User: The target is a cytoplasmic protein from Bacillota.

Target sequence: MEKDTLTLLPNGSVIRLKEGTKKLVIYGRKQMLMTEPPRQFDYIGCLYPEGYINPDYTYVFNHEDIEEIIFRGYVDEEEEAFAGNLNE

Starting binder: SAEQRGEDEIAAQAFLLGLTNVLPSDLLRRKRGPYRELAQAARRLAREGRTPENRRAVRAAFDAYQAGSPEEVRRKHQRFMDRYLEAIQ

Predicted structure:
């Protein structure tokens, strides 16, 4: 079996969301918003090409919100191990 | 209620994401200040409730954010604002 294809996109991936034209860079996975109750999202991203600006320009979203995957980020053994733990 | 506040935080995030996702990059710099004020108003509404004062603050901040934007940009942003207003009615 090749890599677990059910794992989330790696950090550094560049995507575009449904209904939007601005690109986002994924910099975290399985992100928790501390609402009541807490809400988990598949990703947190910042703006492409600007990068991280401040918390006002950080966005959580789920894999089904993605319209286009423009670039898949770097994957090595460390990413594979980390991603495997996220699916627990 | 705590659950309503949680829902309103999600609504605010979706709203702000929508605005940013359709904002031309050349406008991003010029809109940073108004965007911050709008984000603060939406998050305050989520934290403190859907009071008339907080609704007015969001509407005023949105109007300021939109000021001077091209018609096409305003039209796209208005769709996200309308969706947000429905979510917090």
């Amino acid at each position: 079996m090749e890599k677990d294809t059910l794992t989330l996109l790696p950090n550094g991936s560049v995507i575009r969301l449904k209904e939007g034209t601005k690109k986002l860079v994924i910099y975290g996975r399985k992100q928790m918003l501390m609402t009541e109750p807490p809400r988990q999202f598949d990703y947190i991203g910042c703006l492409y090409p600007e990068g991280y600006i401040n918390p006002d320009y950080t966005y959580v979203f789920n894999h089904e919100d993605i319209e286009e995957i423009i670039f898949r980020g770097y994957v090595d053994e460390e990413e594979e191990a980390f991603a495997g733990n996220l699916n627990e | 209620s705590a659950e309503q506040r949680g829902e309103d935080e999600i609504a605010a995030q979706a709203f702000l994401l929508g605005l940013t996702n359709v904002l031309p990059s050349d406008l991003l710099r010029r809109k940073r200040g108004p965007y911050r004020e709008l984000a603060q108003a939406a998050r305050r509404l989520a934290r403190e409730g859907r009071t008339p004062e907080n609704r007015r603050a969001v509407r005023a901040a949105f109007d300021a954010y939109q000021a001077g934007s091209p018609e096409e940009v305003r039209r796209k942003h208005q769709r996200f604002m309308d969706r947000y207003l429905e979510a917090i009615q």

Model: All structures and binding effects described here are computed, not measured.

User: What does p.Glu3Asp/p.Ser25Leu/p.Arg32Tyr do to the binder?

Model: It scores below the starting design, which remains the template. Leucine cannot make Ser25's hydrogen bond to target Lys22, while Glu3 and Arg32 only graze the target. The variant has no reliable pose, so the cause is uncertain.

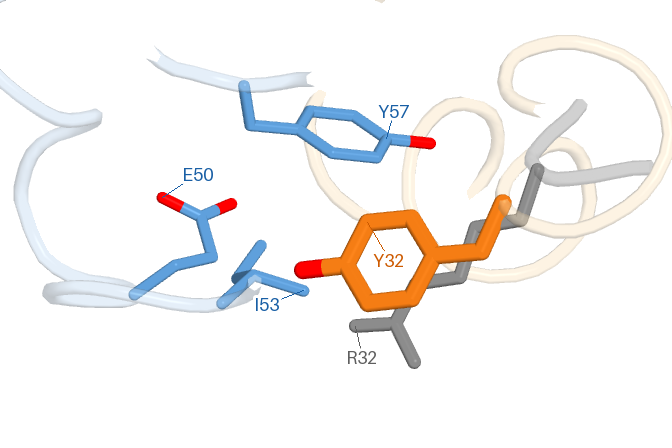
Position 32 in p.Arg32Tyr, old side chain gray and new orange, with target Glu50, Ile53 and Tyr57 in blue. Throughout, dashed lines are the polar contacts of just the one model drawn; the discussion ignores those that don't recur across predictions.

User: And p.Thr20Phe/p.Tyr35Arg/p.Arg83Lys?

Model: This comes out behind in the prediction. In the template, Thr20 and Tyr35 hydrogen-bond to target Tyr59, and Arg83 forms a salt bridge with target Glu19. Their replacements cannot be placed confidently.

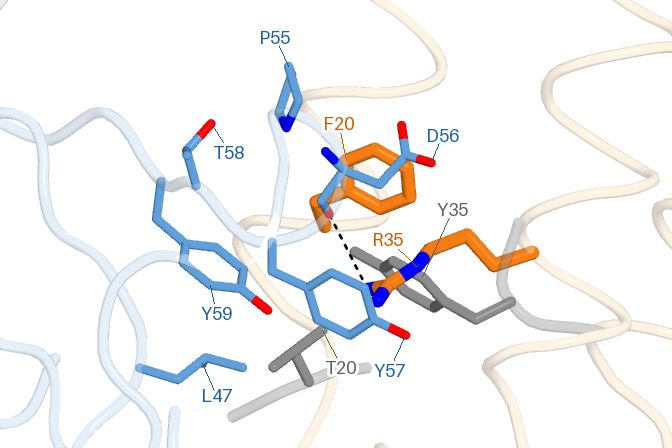
Mutations p.Tyr35Arg/p.Thr20Phe with target Leu47, Asp56, Tyr57 and Tyr59.

User: How about p.Gly6Ala/p.Gln13Ile?

Model: The predicted effect is negative. Binder Gly6 skims target Thr35 and Glu36, while binder Gln13 rests against target Tyr59 and Val60. How the variant docks is unclear.

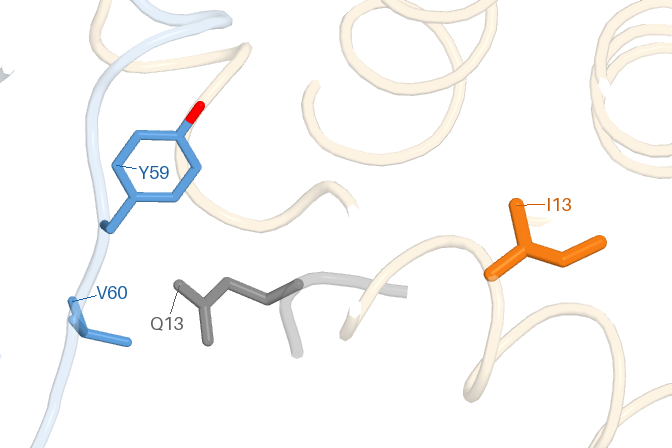
Mutation p.Gln13Ile, overlaid on the template's pose, with target Tyr59 and Val60.

User: What about p.Arg36Phe/p.Phe80Tyr?

Model: It is inferior by the score. The original residues only brush target Asp56 and Glu19, respectively, and the new pose is uncertain, so contacts do not explain this.

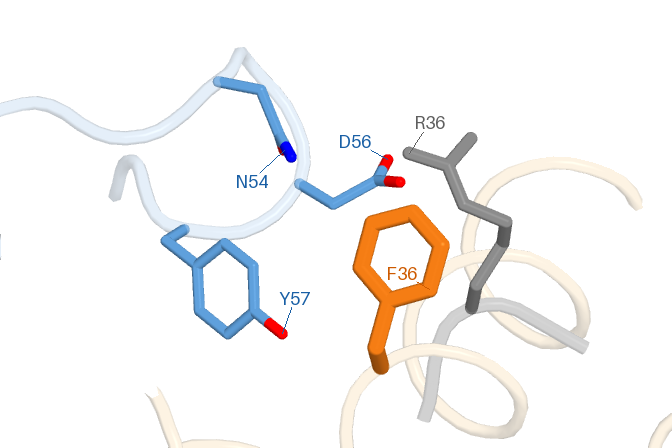
Mutation p.Arg36Phe with target Asn54, Asp56 and Tyr57.

User: And p.Glu7Asn/p.Gln13Val/p.Val22His?

Model: It is predicted to bind worse. Binder Glu7 and Val22 hardly reach the target, and Gln13 again becomes a branched hydrophobic residue. That may fit poorly beside target Tyr59, but there is no dependable pose and the mutation is not isolated.

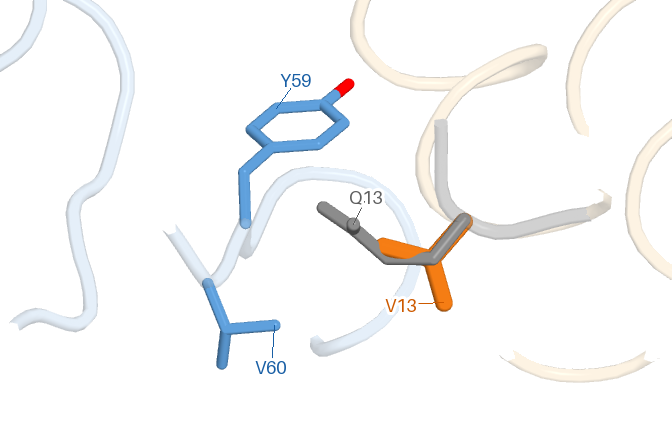
Mutation p.Gln13Val, overlaid on the template's pose, with target Tyr59 and Val60.

User: How does p.Thr20Pro/p.Leu28Ala/p.Tyr35Arg fare?

Model: It scores below the template. Proline may distort the binder's first helix, alanine shortens a side chain lying against target Glu50, and the ring against target Tyr57 disappears. Without a trustworthy pose, these remain possible causes.

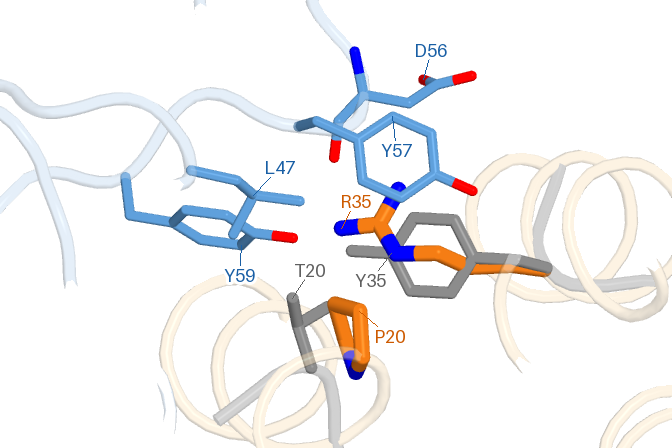
Mutations p.Tyr35Arg/p.Thr20Pro, overlaid on the template's pose, with target Asp56, Tyr57 and Tyr59.

User: What about p.Leu17Arg/p.Tyr35Val?

Model: It scores above the template and replaces it. Binder Leu17 lies against target Leu17 and Tyr59; arginine keeps the Tyr59 contact and hydrogen-bonds to the target's Val60 backbone. Binder Val35 still touches target Tyr57 but gives up tyrosine's hydrogen bonds to Asp56 and Tyr59. The two effects cannot be separated.

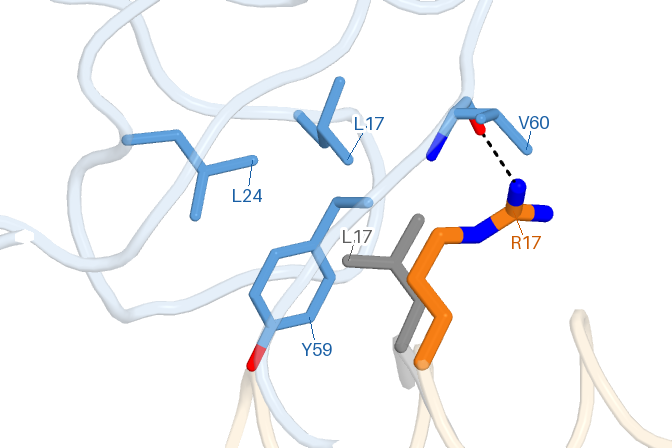
Mutation p.Leu17Arg with target Leu17, Leu24, Tyr59 and Val60.

User: And p.Val22Ile/p.Arg36Gln/p.Arg83Tyr?

Model: This comes out far behind in the prediction. Binder Val22 and Arg36 make only glancing contact, but tyrosine cannot replace Arg83's salt bridge to target Glu19. That loss may matter, though the pose is unresolved.

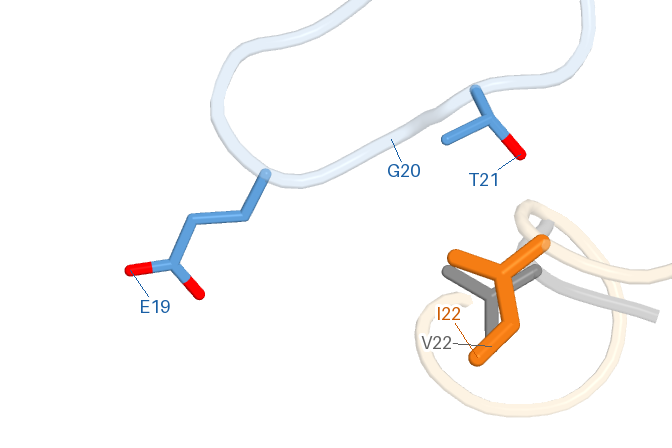
Mutation p.Val22Ile with target Glu19, Gly20 and Thr21.

User: What does p.Val22Asn do alone?

Model: It is far superior by the score and becomes the template. Valine in this binder loop scarcely meets the target, whereas asparagine sits against target Gly20 and hydrogen-bonds to the backbone of Glu19 and Thr21. Binder Lys76 also reaches the Glu19 backbone. A small amide seems to suit this loop's exposed backbone, even though binder Arg17 and Asn21 lose hydrogen bonds.

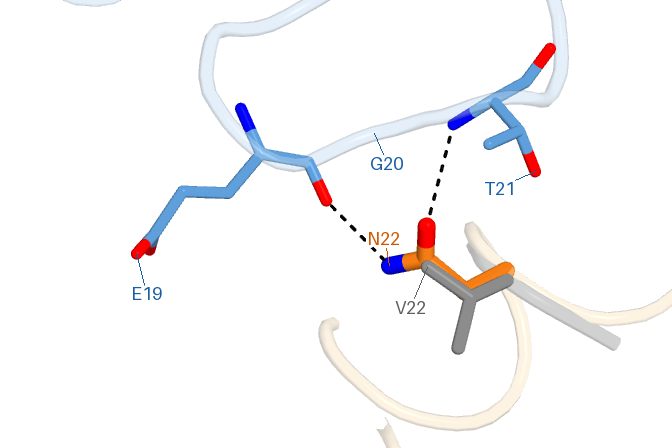
Mutation p.Val22Asn with target Glu19, Gly20 and Thr21.

User: How about p.Arg17Leu/p.Arg32Phe/p.Phe80Tyr?

Model: The predicted effect is negative. Binder Leu17 regains target Leu17, the new phenylalanine meets target Ile53 and Tyr57, and the tyrosine bonds to the target's Glu19 backbone. However, binder Lys76 loses its bond to that backbone and Asn22 leaves target Gly20, perhaps outweighing the added packing.

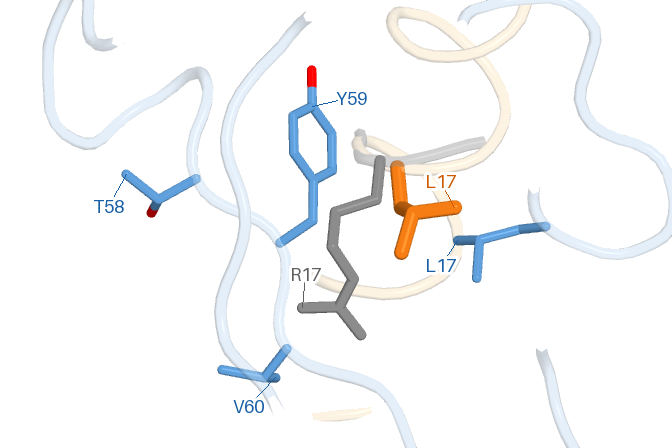
Mutation p.Arg17Leu with target Leu17, Thr58, Tyr59 and Val60.

User: And p.Thr20Met/p.Pro24Ser/p.Val35Tyr?

Model: It comes out ahead in the prediction and is the new template. Binder Met20 trades threonine's hydrogen bond to target Tyr59 for packing against that ring. The restored Tyr35 again bonds to target Tyr59 and the Asp56 backbone, while binder position 24 has no lasting contact either way. Elsewhere, binder Glu7 pairs with target Arg39 and binder Ile10 meets target Phe41, though Asn22 loosens its hold on the target loop. No single mutation can take the credit.

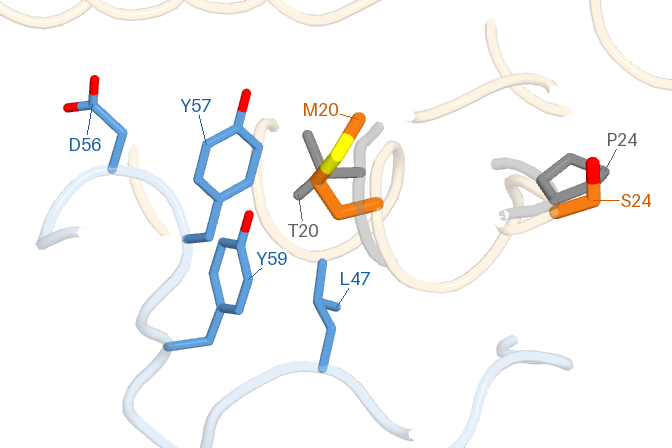
Mutations p.Thr20Met/p.Pro24Ser with target Leu47, Asp56, Tyr57 and Tyr59.

User: What happens with p.Arg83Met?

Model: It is predicted to bind far worse. Neutral methionine in the binder's fourth helix loses the salt bridge to target Glu19 and finds no stable partner, suggesting that the charge matters. Binder Asn21 also slips off target Leu24.

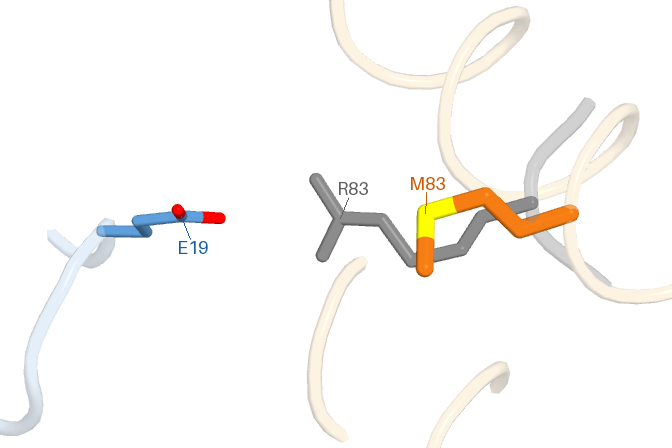
Mutation p.Arg83Met with target Glu19.

User: And p.Arg17Ser/p.Asn21Ala/p.Ala42Leu?

Model: It scores far below the template. There, Arg17 lies along target Leu17 and Tyr59 and again bonds to the Val60 backbone; serine hardly reaches Tyr59. Binder Ala21 keeps the backbone pairing with target Thr21 and Lys22 but loses Leu24, and binder position 42 stays off the interface. The shorter side chains probably leave this hydrophobic patch poorly covered.

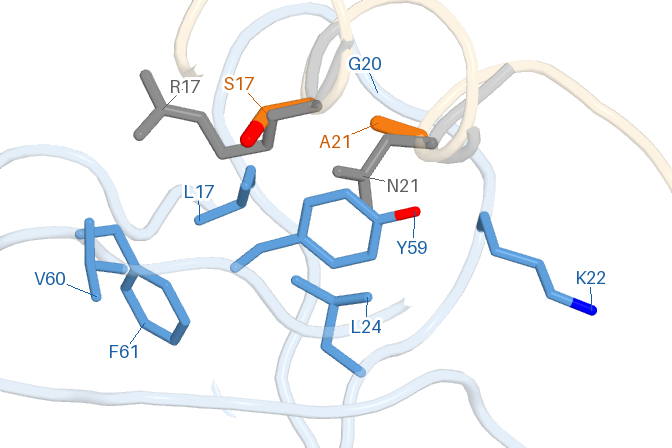
Mutations p.Asn21Ala/p.Arg17Ser with target Leu17, Lys22, Leu24, Tyr59 and Val60.

User: How does p.Leu23Gln/p.Ser25His compare?

Model: It is far inferior by the score. Binder Ser25 hydrogen-bonds to target Lys22 and Glu50, but the bulkier histidine keeps only Glu50. Binder position 23 just grazes Lys22 either way, although losing its leucine might unsettle the binder's own loop.

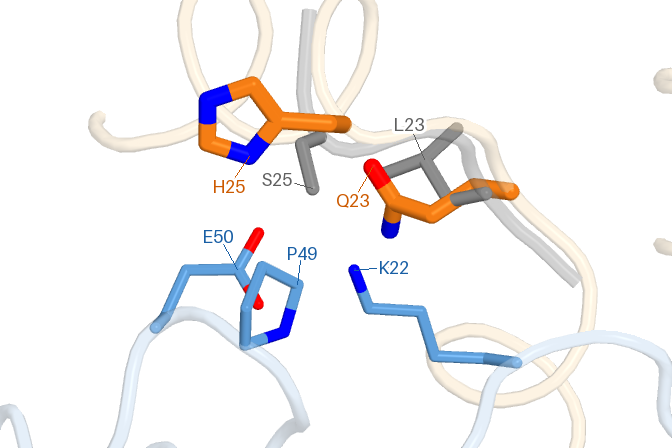
Mutations p.Ser25His/p.Leu23Gln with target Lys22, Pro49 and Glu50.

User: What about p.Met20Gln/p.Tyr35His?

Model: The predicted effect is strongly negative. Glutamine preserves the packing against target Tyr57 and Tyr59 and adds a hydrogen bond to Tyr59, but the shorter histidine sustains none of tyrosine's contacts. Binder Glu7 and Asn21 also lose target Arg39 and Leu24, respectively. These losses may outweigh the new bond, though neither mutation is isolated.

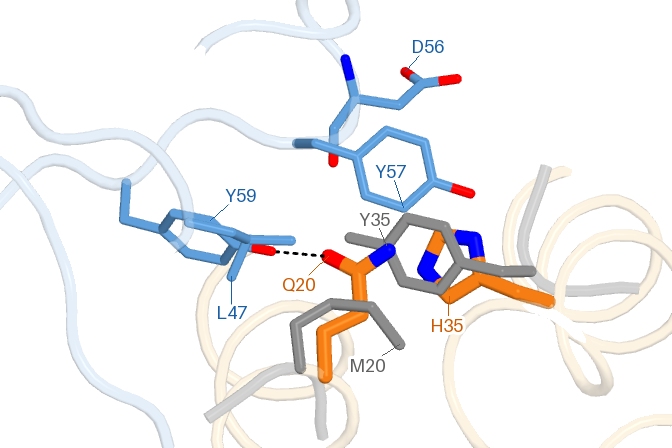
Mutations p.Met20Gln/p.Tyr35His with target Leu47, Asp56, Tyr57 and Tyr59.

User: And p.Arg17Tyr?

Model: It comes out far behind in the prediction. The ring contacts target Leu17, Leu24 and Tyr59, but the bond to the Val60 backbone disappears and binder Asn21 loses target Leu24. A rigid ring apparently cannot substitute for arginine's flexible stem and polar tip.

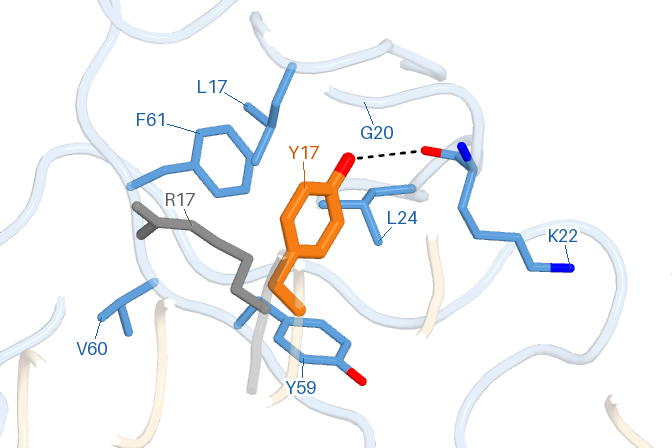
Mutation p.Arg17Tyr with target Leu17, Leu24, Tyr59 and Val60.

User: What does p.Arg83Lys do alone?

Model: It scores below the template. Lysine retains the salt bridge to target Glu19, although binder Asn21 loses target Leu24. The drop is smaller than with methionine, suggesting that charge helps and that arginine's reach or shape adds something.

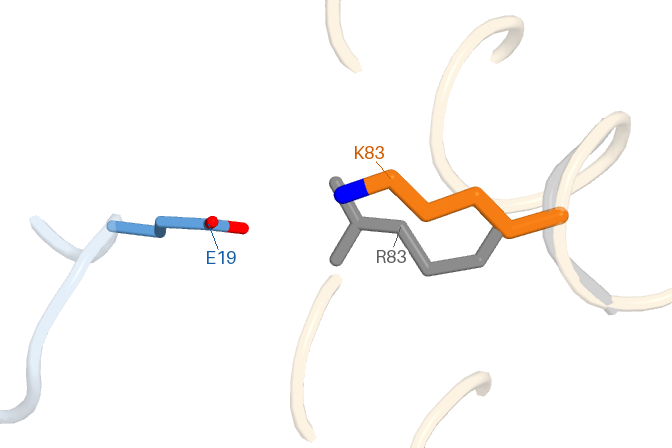
Mutation p.Arg83Lys with target Glu19.

User: And p.Leu16Lys?

Model: It is predicted to bind worse. Leucine only skims target Tyr59, whereas lysine lies against it and hydrogen-bonds to the target's Thr58 backbone. These added contacts do not explain the decline.

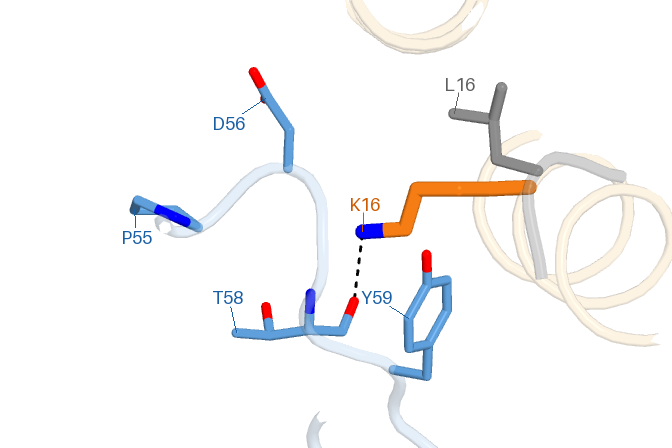
Mutation p.Leu16Lys with target Pro55, Asp56, Thr58 and Tyr59.

User: Which design is best overall?

Model: The template carrying p.Leu17Arg/p.Thr20Met/p.Val22Asn/p.Pro24Ser, with Tyr35 restored. It scores far above the start, and its interface is confidently predicted.

Final binder: SAEQRGEDEIAAQAFLRGLMNNLSSDLLRRKRGPYRELAQAARRLAREGRTPENRRAVRAAFDAYQAGSPEEVRRKHQRFMDRYLEAIQ

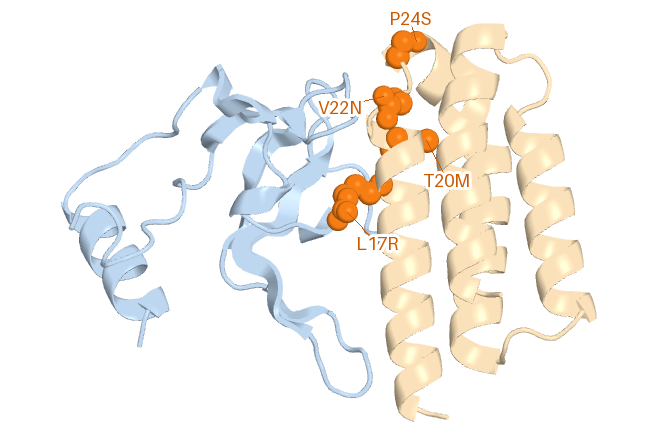
The final complex, target pale blue and binder pale orange, with side chains that differ from the start as orange spheres.

User: What does this target want from a binder?

Model: The predictions most clearly favor three binder residues tested by single mutations: long, flexible Arg17 across target Leu17 and Tyr59, small polar Asn22 at the target's Glu19 backbone, and positive Arg83 against the Glu19 side chain.

With less certainty, because the evidence comes from combined mutations, they favor binder Met20 and Tyr35 against target Tyr57 and Tyr59, binder Asn21 beside target Leu24, and a small hydroxyl at binder position 25 linking target Lys22 and Glu50. The final model also places binder Ile10 against target Phe41, with salt bridges from binder Glu7 and Arg43 to target Arg39 and Asp56.

The predictions argue against removing the charge at binder position 83, putting tyrosine at 17 or lysine at 16, and gaining new contacts at the expense of those around the target's Glu19 to Lys22 loop.